Q: The target is the plasmid mobilization relaxosome protein MobC from Myroides.

Target sequence: MKKNNQLLIRISDTQKEDWKQEADKNGMTLTEYITHKVEGNLGKSERRDILKFIEISTNTDSKVENNINQIAKWVNTHQQITVEKMDEYLLELEKYQRLIKERNTIFRKIILLLSEI

Starting binder: EDEDEEDEDEEEQEEFIELASENLSKAYELATNSISVAAKVGNEKLLEVAQEFKEDLKEEKKELFELM

Computed backbone of the complex, before any changes:
Amino acid sequence: MKKNNQLLIRISDTQKEDWKQEADKNGMTLTEYITHKVEGNLGKSERRDILKFIEISTNTDSKVENNINQIAKWVNTHQQITVEKMDEYLLELEKYQRLIKERNTIFRKIILLLSEI
Amino acid sequence: EDEDEEDEDEEEQEEFIELASENLSKAYELATNSISVAAKVGNEKLLEVAQEFKEDLKEEKKELFELM
Repeated sequence: MKKNNQLLIRISDTQKEDWKQEADKNGMTLTEYITHKVEGNLGKSERRDILKFIEISTNTDSKVENNINQIAKWVNTHQQITVEKMDEYLLELEKYQRLIKERNTIFRKIILLLSEI
Repeated sequence: EDEDEEDEDEEEQEEFIELASENLSKAYELATNSISVAAKVGNEKLLEVAQEFKEDLKEEKKELFELM
């Protein structure tokens, strides 16, 4: 979403530092923190983006997870692995790790936005 | 605006917490299986990556619990 407007307010140095520290604690920019306190909820545009991300992430996770499990099943049956299959396993596992970490970051942000900060 | 939806926000928050916990549990199971695979084939790199992933997931779950 494009942010083309400014809001100028006067606050004490102590207030600014307190708000910035609370924003940092919650993984937000100062603008996001102030917006959350004023609005209190996710907007409709944010909810749509979240649902689309969940759909894409779930589809990608399933493919990566299946690839990993197929190699694991093969290893369990044959008790050996080629260098090529091991390299593939490592790449898929590292990809899976990134996807899970990205999804969890978004979940934590959503959970915080749905609660009082 | 979602002005009247306090019950929906609390229920929605619990739903997202449950989804996050379920995803971490599934990933934890996959990391555990990867450790087993690494042990069976004697691959130190895979073992290191899988163990580190498992530890990261434990920390993520701890952080999720702190949000509750």

All structures and binding changes here are computed predictions, not measurements. What does F53Y+L64F do to the binder?

A: Predicted binding is reduced, so the starting design remains the incumbent. Tyr53 keeps the target's Leu93 and Gln97 but trades Tyr96 for Glu94, and binder Asp56 loses its hydrogen bond to Gln97. Phe64 gains contact with target Arg108 and Ile111, while binder Leu67 leaves Ile111. The larger side chains may displace useful neighbours.

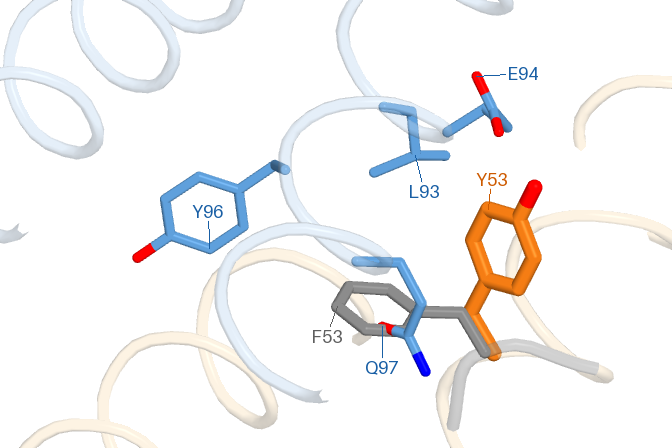
F53Y near target Leu93, Glu94, Tyr96 and Gln97, with the old side chain gray, the new one orange and target residues blue. Each close-up shows one of several predicted models, with close polar atoms joined by dashes; the text follows the consensus of the predictions, so the two can differ.

Q: How does D9E+E12Q+L46Q fare?

A: It greatly reduces predicted binding. Binder positions 9 and 12 both give up salt bridges to target Arg47. On the second helix, Gln46 hydrogen-bonds to target Asp87 but loses Tyr89. Removing charge pairs and putting an amide in a greasy patch could both be costly.

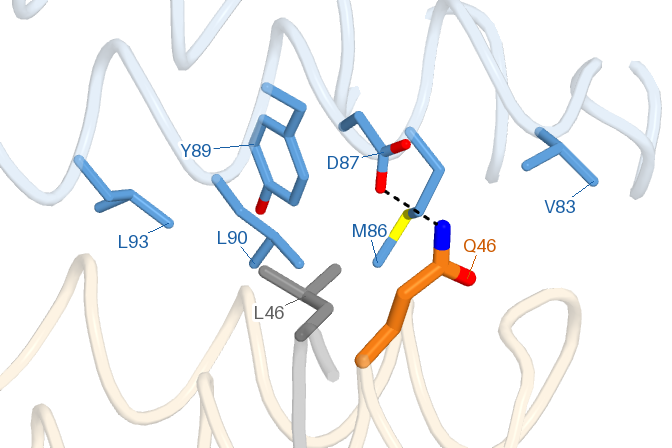
L46Q beside target Met86, Asp87, Tyr89 and Leu90.

Q: What about S34K+F53Y?

A: Predicted binding is sharply reduced, with no reliable placement of the binder. In the incumbent, Ser34 hydrogen-bonds to target Tyr89, where a long, charged lysine may not fit. Tyr53 could also contribute, having appeared in another weaker candidate.

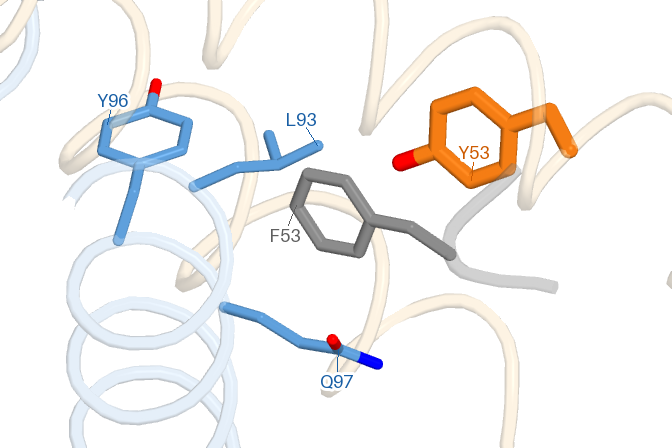
F53Y laid onto the incumbent's pose, near target Leu93, Tyr96 and Gln97.

Q: And F53S+E60Q?

A: Here too, predicted binding is much reduced. Ser53 hydrogen-bonds to target Gln97 but abandons Leu93 and Tyr96, which the phenylalanine ring covered. Gln60 touches target Asn104 and cannot keep the salt bridge to Arg108. Lost hydrophobic burial is a plausible cause, though the mutations are not separated.

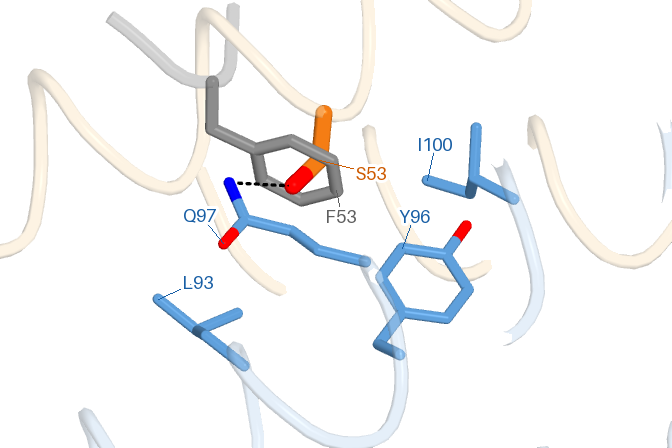
F53S with target Leu93, Tyr96, Gln97 and Ile100.

Q: What happens with E12D+L24Q?

A: Predicted binding is reduced. The shorter Asp12 still pairs with target Arg47 but no longer reaches Leu114, and Gln24 replaces packing against target Asn104 with a hydrogen bond. Binder Gln13 and Leu67 both lose target Ile111, suggesting that polar gains do not make up for the nonpolar losses.

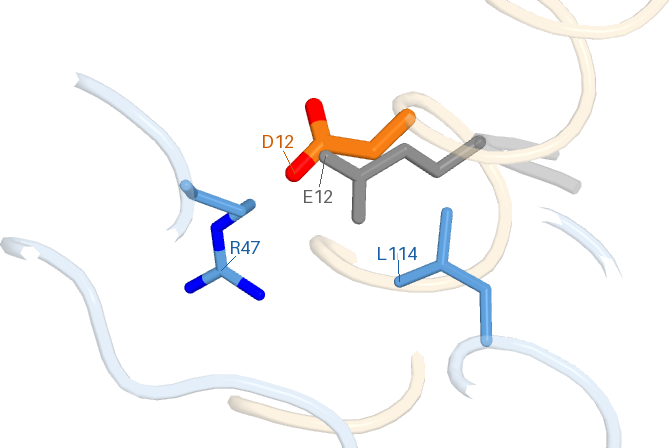
E12D next to target Arg47 and Leu114.

Q: How about N23E+A27F+L30K+E63D?

A: The reduction in predicted binding is large, and the complex is too uncertain to read contacts from. In the incumbent, Ala27 sits against target Tyr96 and Ile100, and Leu30 against Glu65, Ile68 and Tyr96, so added bulk or charge could disrupt the fit. Binder Asn23's hydrogen bond to target Arg103 and Glu63's salt bridge to Arg108 are also at stake.

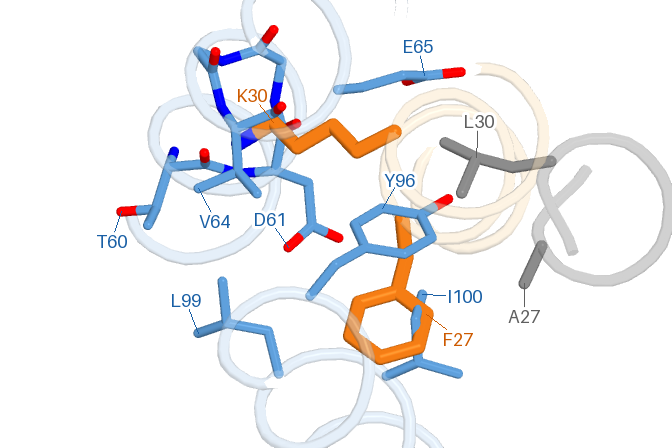
A27F and L30K laid onto the incumbent's pose, near target Asp61, Glu65, Tyr96 and Ile100.

Q: What does D9N+E12F+F16V+V49L give?

A: Predicted binding is improved, and this candidate becomes the incumbent. Phe12 spreads over target Arg47, Ile50, Leu51 and Leu114, while the smaller Val16 retains Ile110 and Ile111. In effect the ring moves one helical turn, perhaps into space that valine frees. Asn9 hydrogen-bonds to target Asn41 and Arg47, and binder Glu8 takes over salt-bridging to Arg47. Leu49 keeps target Leu93 and swaps Leu90 for Glu94. The credit belongs to the set.

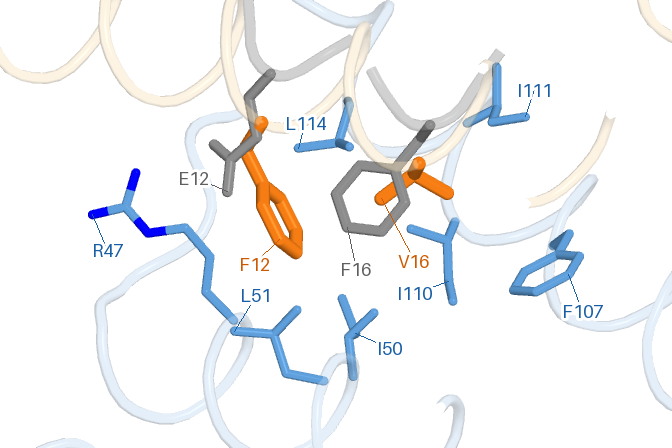
F16V and E12F among target Arg47, Ile50, Leu51, Ile110, Ile111 and Leu114.

Q: What comes of E6Y+E10F+E60Q+L64M?

A: Predicted binding is essentially unchanged, so the incumbent stays. Neither Tyr6 nor Phe10 settles against the target. Gln60 hydrogen-bonds to target Asn104 and Met64 meets Asn104 and Phe107, but binder Asp56 loses its bond to Gln97 and Leu67 loses Ile111. These gains and losses may cancel.

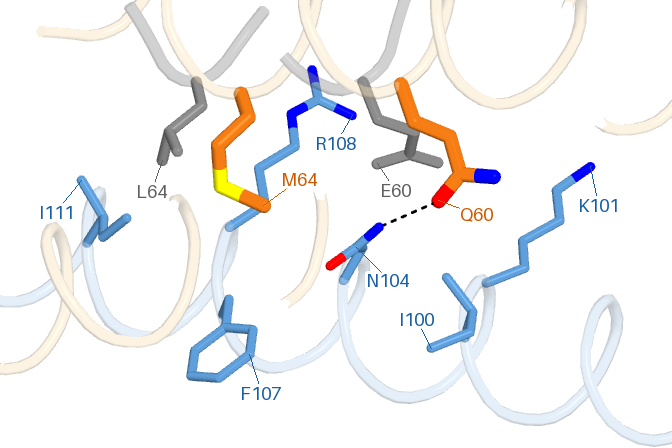
E60Q and L64M near target Lys101, Asn104, Phe107 and Arg108.

Q: And D2N+V41T?

A: This leaves predicted binding about the same and is not kept. Binder position 2 has no lasting target contact either way. Thr41, similar in size to valine, holds target Ile81 and exchanges Gln80 for Val75 and Met86, so a small polar group seems tolerable there.

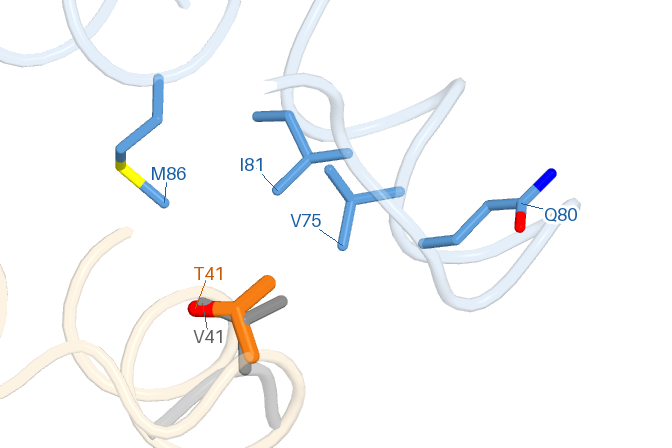
V41T with target Val75, Gln80, Ile81 and Met86.

Q: What is the effect of F12N+E60K?

A: Predicted binding is virtually unchanged, and the incumbent holds. Asn12 retains only target Leu114, Lys60 just grazes Asn104, and binder Glu63 loses its salt bridge to Arg108. The contacts do not explain why this costs so little, and the result cautions against calling Phe12 essential.

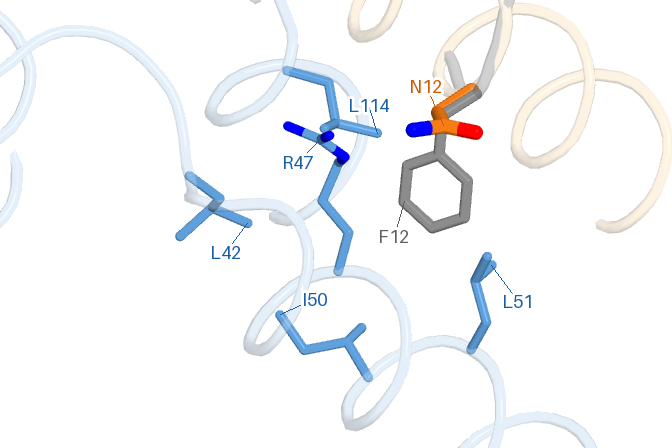
F12N beside target Arg47, Ile50, Leu51 and Leu114.

Q: How does Q13T+V16Y+L49N do?

A: Predicted binding is heavily reduced. Thr13 loses glutamine's hydrogen bonds to target Ser115 and the Ile111 backbone. Tyr16 reaches target Leu51 and Leu114, while binder Phe12 loses Ile50 and Leu114, as though the rings compete for space. Asn49 touches target Leu90 instead of Leu93 and Glu94.

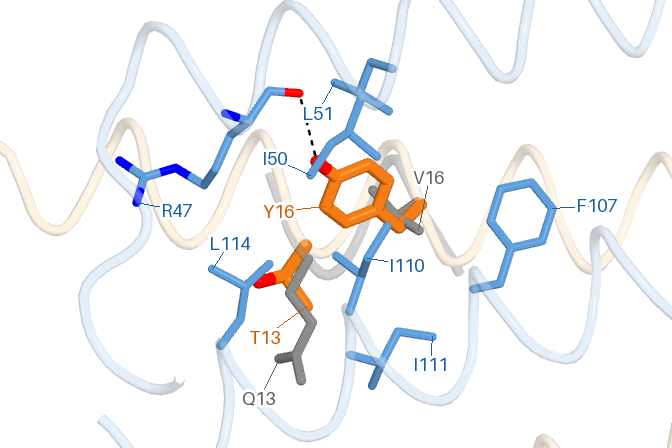
V16Y and Q13T near target Ile50, Leu51, Ile110, Ile111 and Leu114.

Q: What about F12M+A27M?

A: Predicted binding is greatly reduced, and no dependable pose emerges. Met12 replaces the ring by target Ile50 and Leu51, but an earlier candidate tolerated losing that ring. Suspicion therefore falls on Met27, which may be too large for alanine's place against target Tyr96 and Ile100.

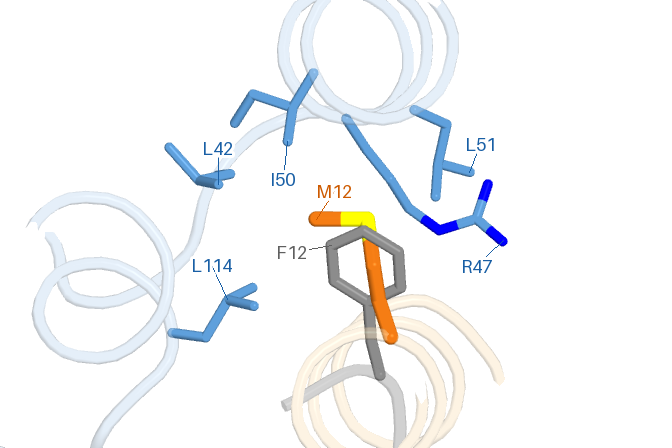
F12M among target Arg47, Ile50, Leu51 and Leu114.

Q: And Q13A+V41H+L67Y?

A: This candidate shows reduced predicted binding. Ala13 still touches target Leu114 but cannot make glutamine's hydrogen bonds. His41 adds target Val75 and Gln79, while Tyr67 loses Ile111. Binder Asn23 also loses its bonds to target Arg103 and Asn104, so the cost may be spread along the interface.

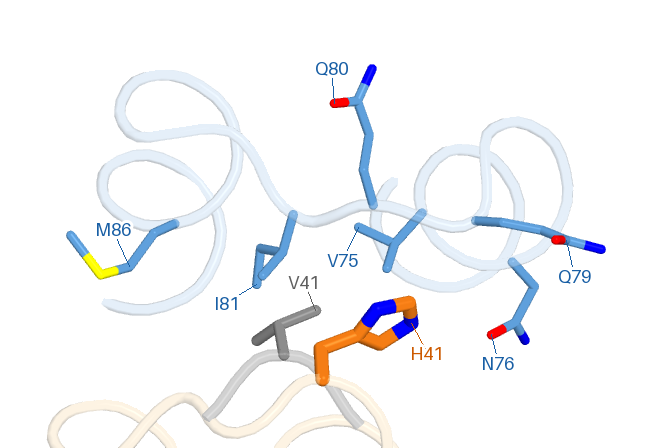
V41H by target Val75, Gln79, Gln80 and Ile81.

Q: What does Q13R+N23R do?

A: It improves predicted binding and becomes the incumbent. Arg13 keeps the hydrogen bond to target Ser115 and lies along Ile111 and Leu114. Arg23 gives up asparagine's bonds to target Arg103 and Asn104, instead forming a salt bridge with Asp61 and hydrogen bonds to Ser57, Thr58 and the Ile54 backbone. It also rests against Ile100 and Phe107. This network probably outweighs the nearby positive charge of Arg103, though neither mutation appears alone.

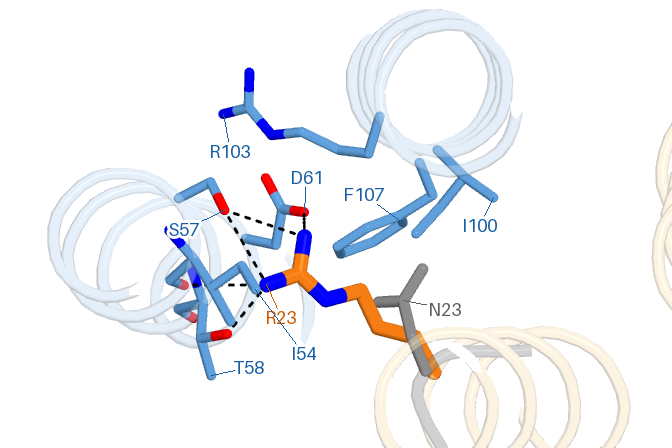
N23R with target Ile54, Ser57, Thr58, Asp61, Ile100, Arg103 and Phe107.

Q: How does D4G+E5D+L30I+L57V compare?

A: Predicted binding is effectively unchanged, and the mutations are dropped. Ile30 meets the same target residues as leucine: Glu65, Ile68 and Tyr96. Asp5 gains a hydrogen bond to target Asn41 with no evident benefit, while Gly4 and Val57 make no consistent contact.

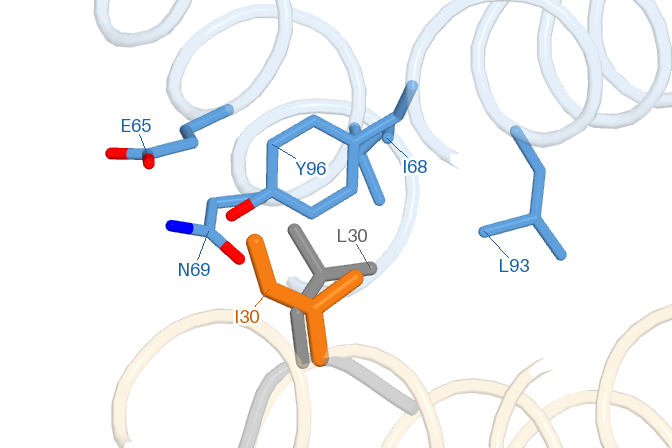
L30I against target Glu65, Ile68 and Tyr96.

Q: What happens with V41L+E60Y+E63Q?

A: Predicted binding is improved, making this the incumbent. Leu41 adds target Val75 to Gln80 and Ile81. Tyr60 lies across target Ile100, Lys101 and Asn104, while Gln63 hydrogen-bonds to Asn104 and stays against Arg108. Both glutamates' salt bridges to Arg108 disappear, suggesting that broader packing and a hydrogen bond can more than replace them.

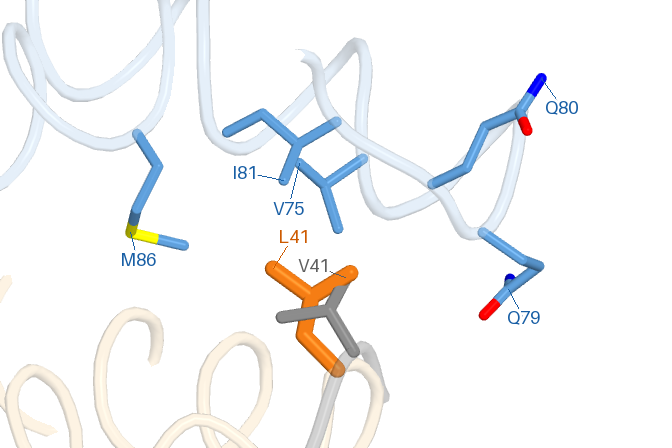
V41L near target Val75, Gln80 and Ile81.

Q: And F12T+L46V+Y60L?

A: Predicted binding is reduced by a wide margin. Thr12 retains only target Arg47, Val46 trades target Met86 for Leu93, and Leu60 leaves target Ile100 and Lys101 while picking up Arg108. Binder Arg13 also loses its bond to Ser115. Shrinking side chains at both ends of the interface may loosen the whole fit.

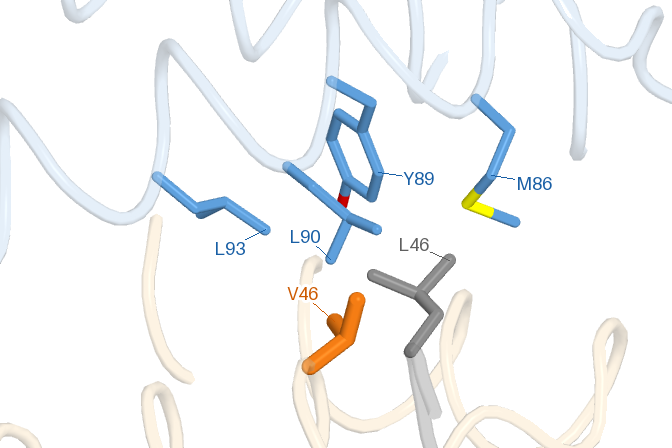
L46V with target Met86, Tyr89, Leu90 and Leu93.

Q: What about R13Q+I17V+L30F?

A: Predicted binding is reduced. Gln13 bonds to the target's Ile111 backbone instead of Ser115, and binder Asn9 loses its bond to the Leu114 backbone. Val17 still touches target Ile111, and Phe30 adds target Asn69 to leucine's contacts. With so much preserved, the contacts offer no clear explanation.

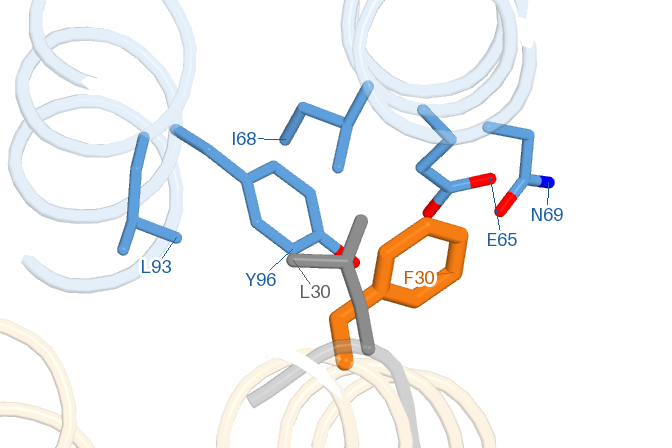
L30F beside target Glu65, Ile68, Asn69 and Tyr96.

Q: Which design is best overall?

A: The incumbent, which combines D9N+E12F+F16V+V49L, Q13R+N23R and V41L+E60Y+E63Q. Its predicted binding is greatly improved over the start, and its interface is confidently modelled.

Final binder: EDEDEEDENEEFREEVIELASERLSKAYELATNSISVAAKLGNEKLLELAQEFKEDLKEYKKQLFELM

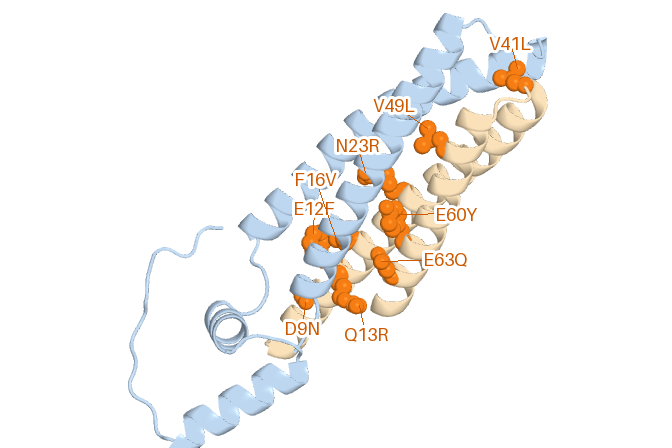
The final complex, with the target pale blue, the binder pale orange and side chains that differ from the start as orange spheres.

Q: What does this target want from a binder?

A: The predictions favor two helices covering a long, largely hydrophobic surface, with polar side chains placed to meet specific partners. Mutations came in groups, so individual preferences are inferences.

At one end, they favor a ring at binder position 12, over target Ile50, Leu51 and Leu114, paired with a small hydrophobic residue at 16, although that ring is not always needed. Position 13 suits a long hydrogen-bond donor reaching target Ser115, and Ile17 and Leu67 cover target Ile111.

In the middle, the favored binder has Arg23 reaching target Asp61, Ser57 and Thr58, a small Ala27, and leucine or isoleucine at 30. Its Phe53 covers target Leu93 and Tyr96, while Tyr60 and Gln63 engage the surface around target Asn104.

At the other end, binder Ser34 bonds to target Tyr89, and leucines at 41, 46 and 49 line the patch including target Val75, Ile81, Met86, Leu90 and Leu93.

The predictions argue against bulk at binder positions 27 and 34, rings at both 12 and 16, short side chains at 13, and replacing Leu46 or Phe53. Changes near the binder's N-terminus that make little contact bring no evident gain, and a salt bridge is not always worth keeping when closer packing is available.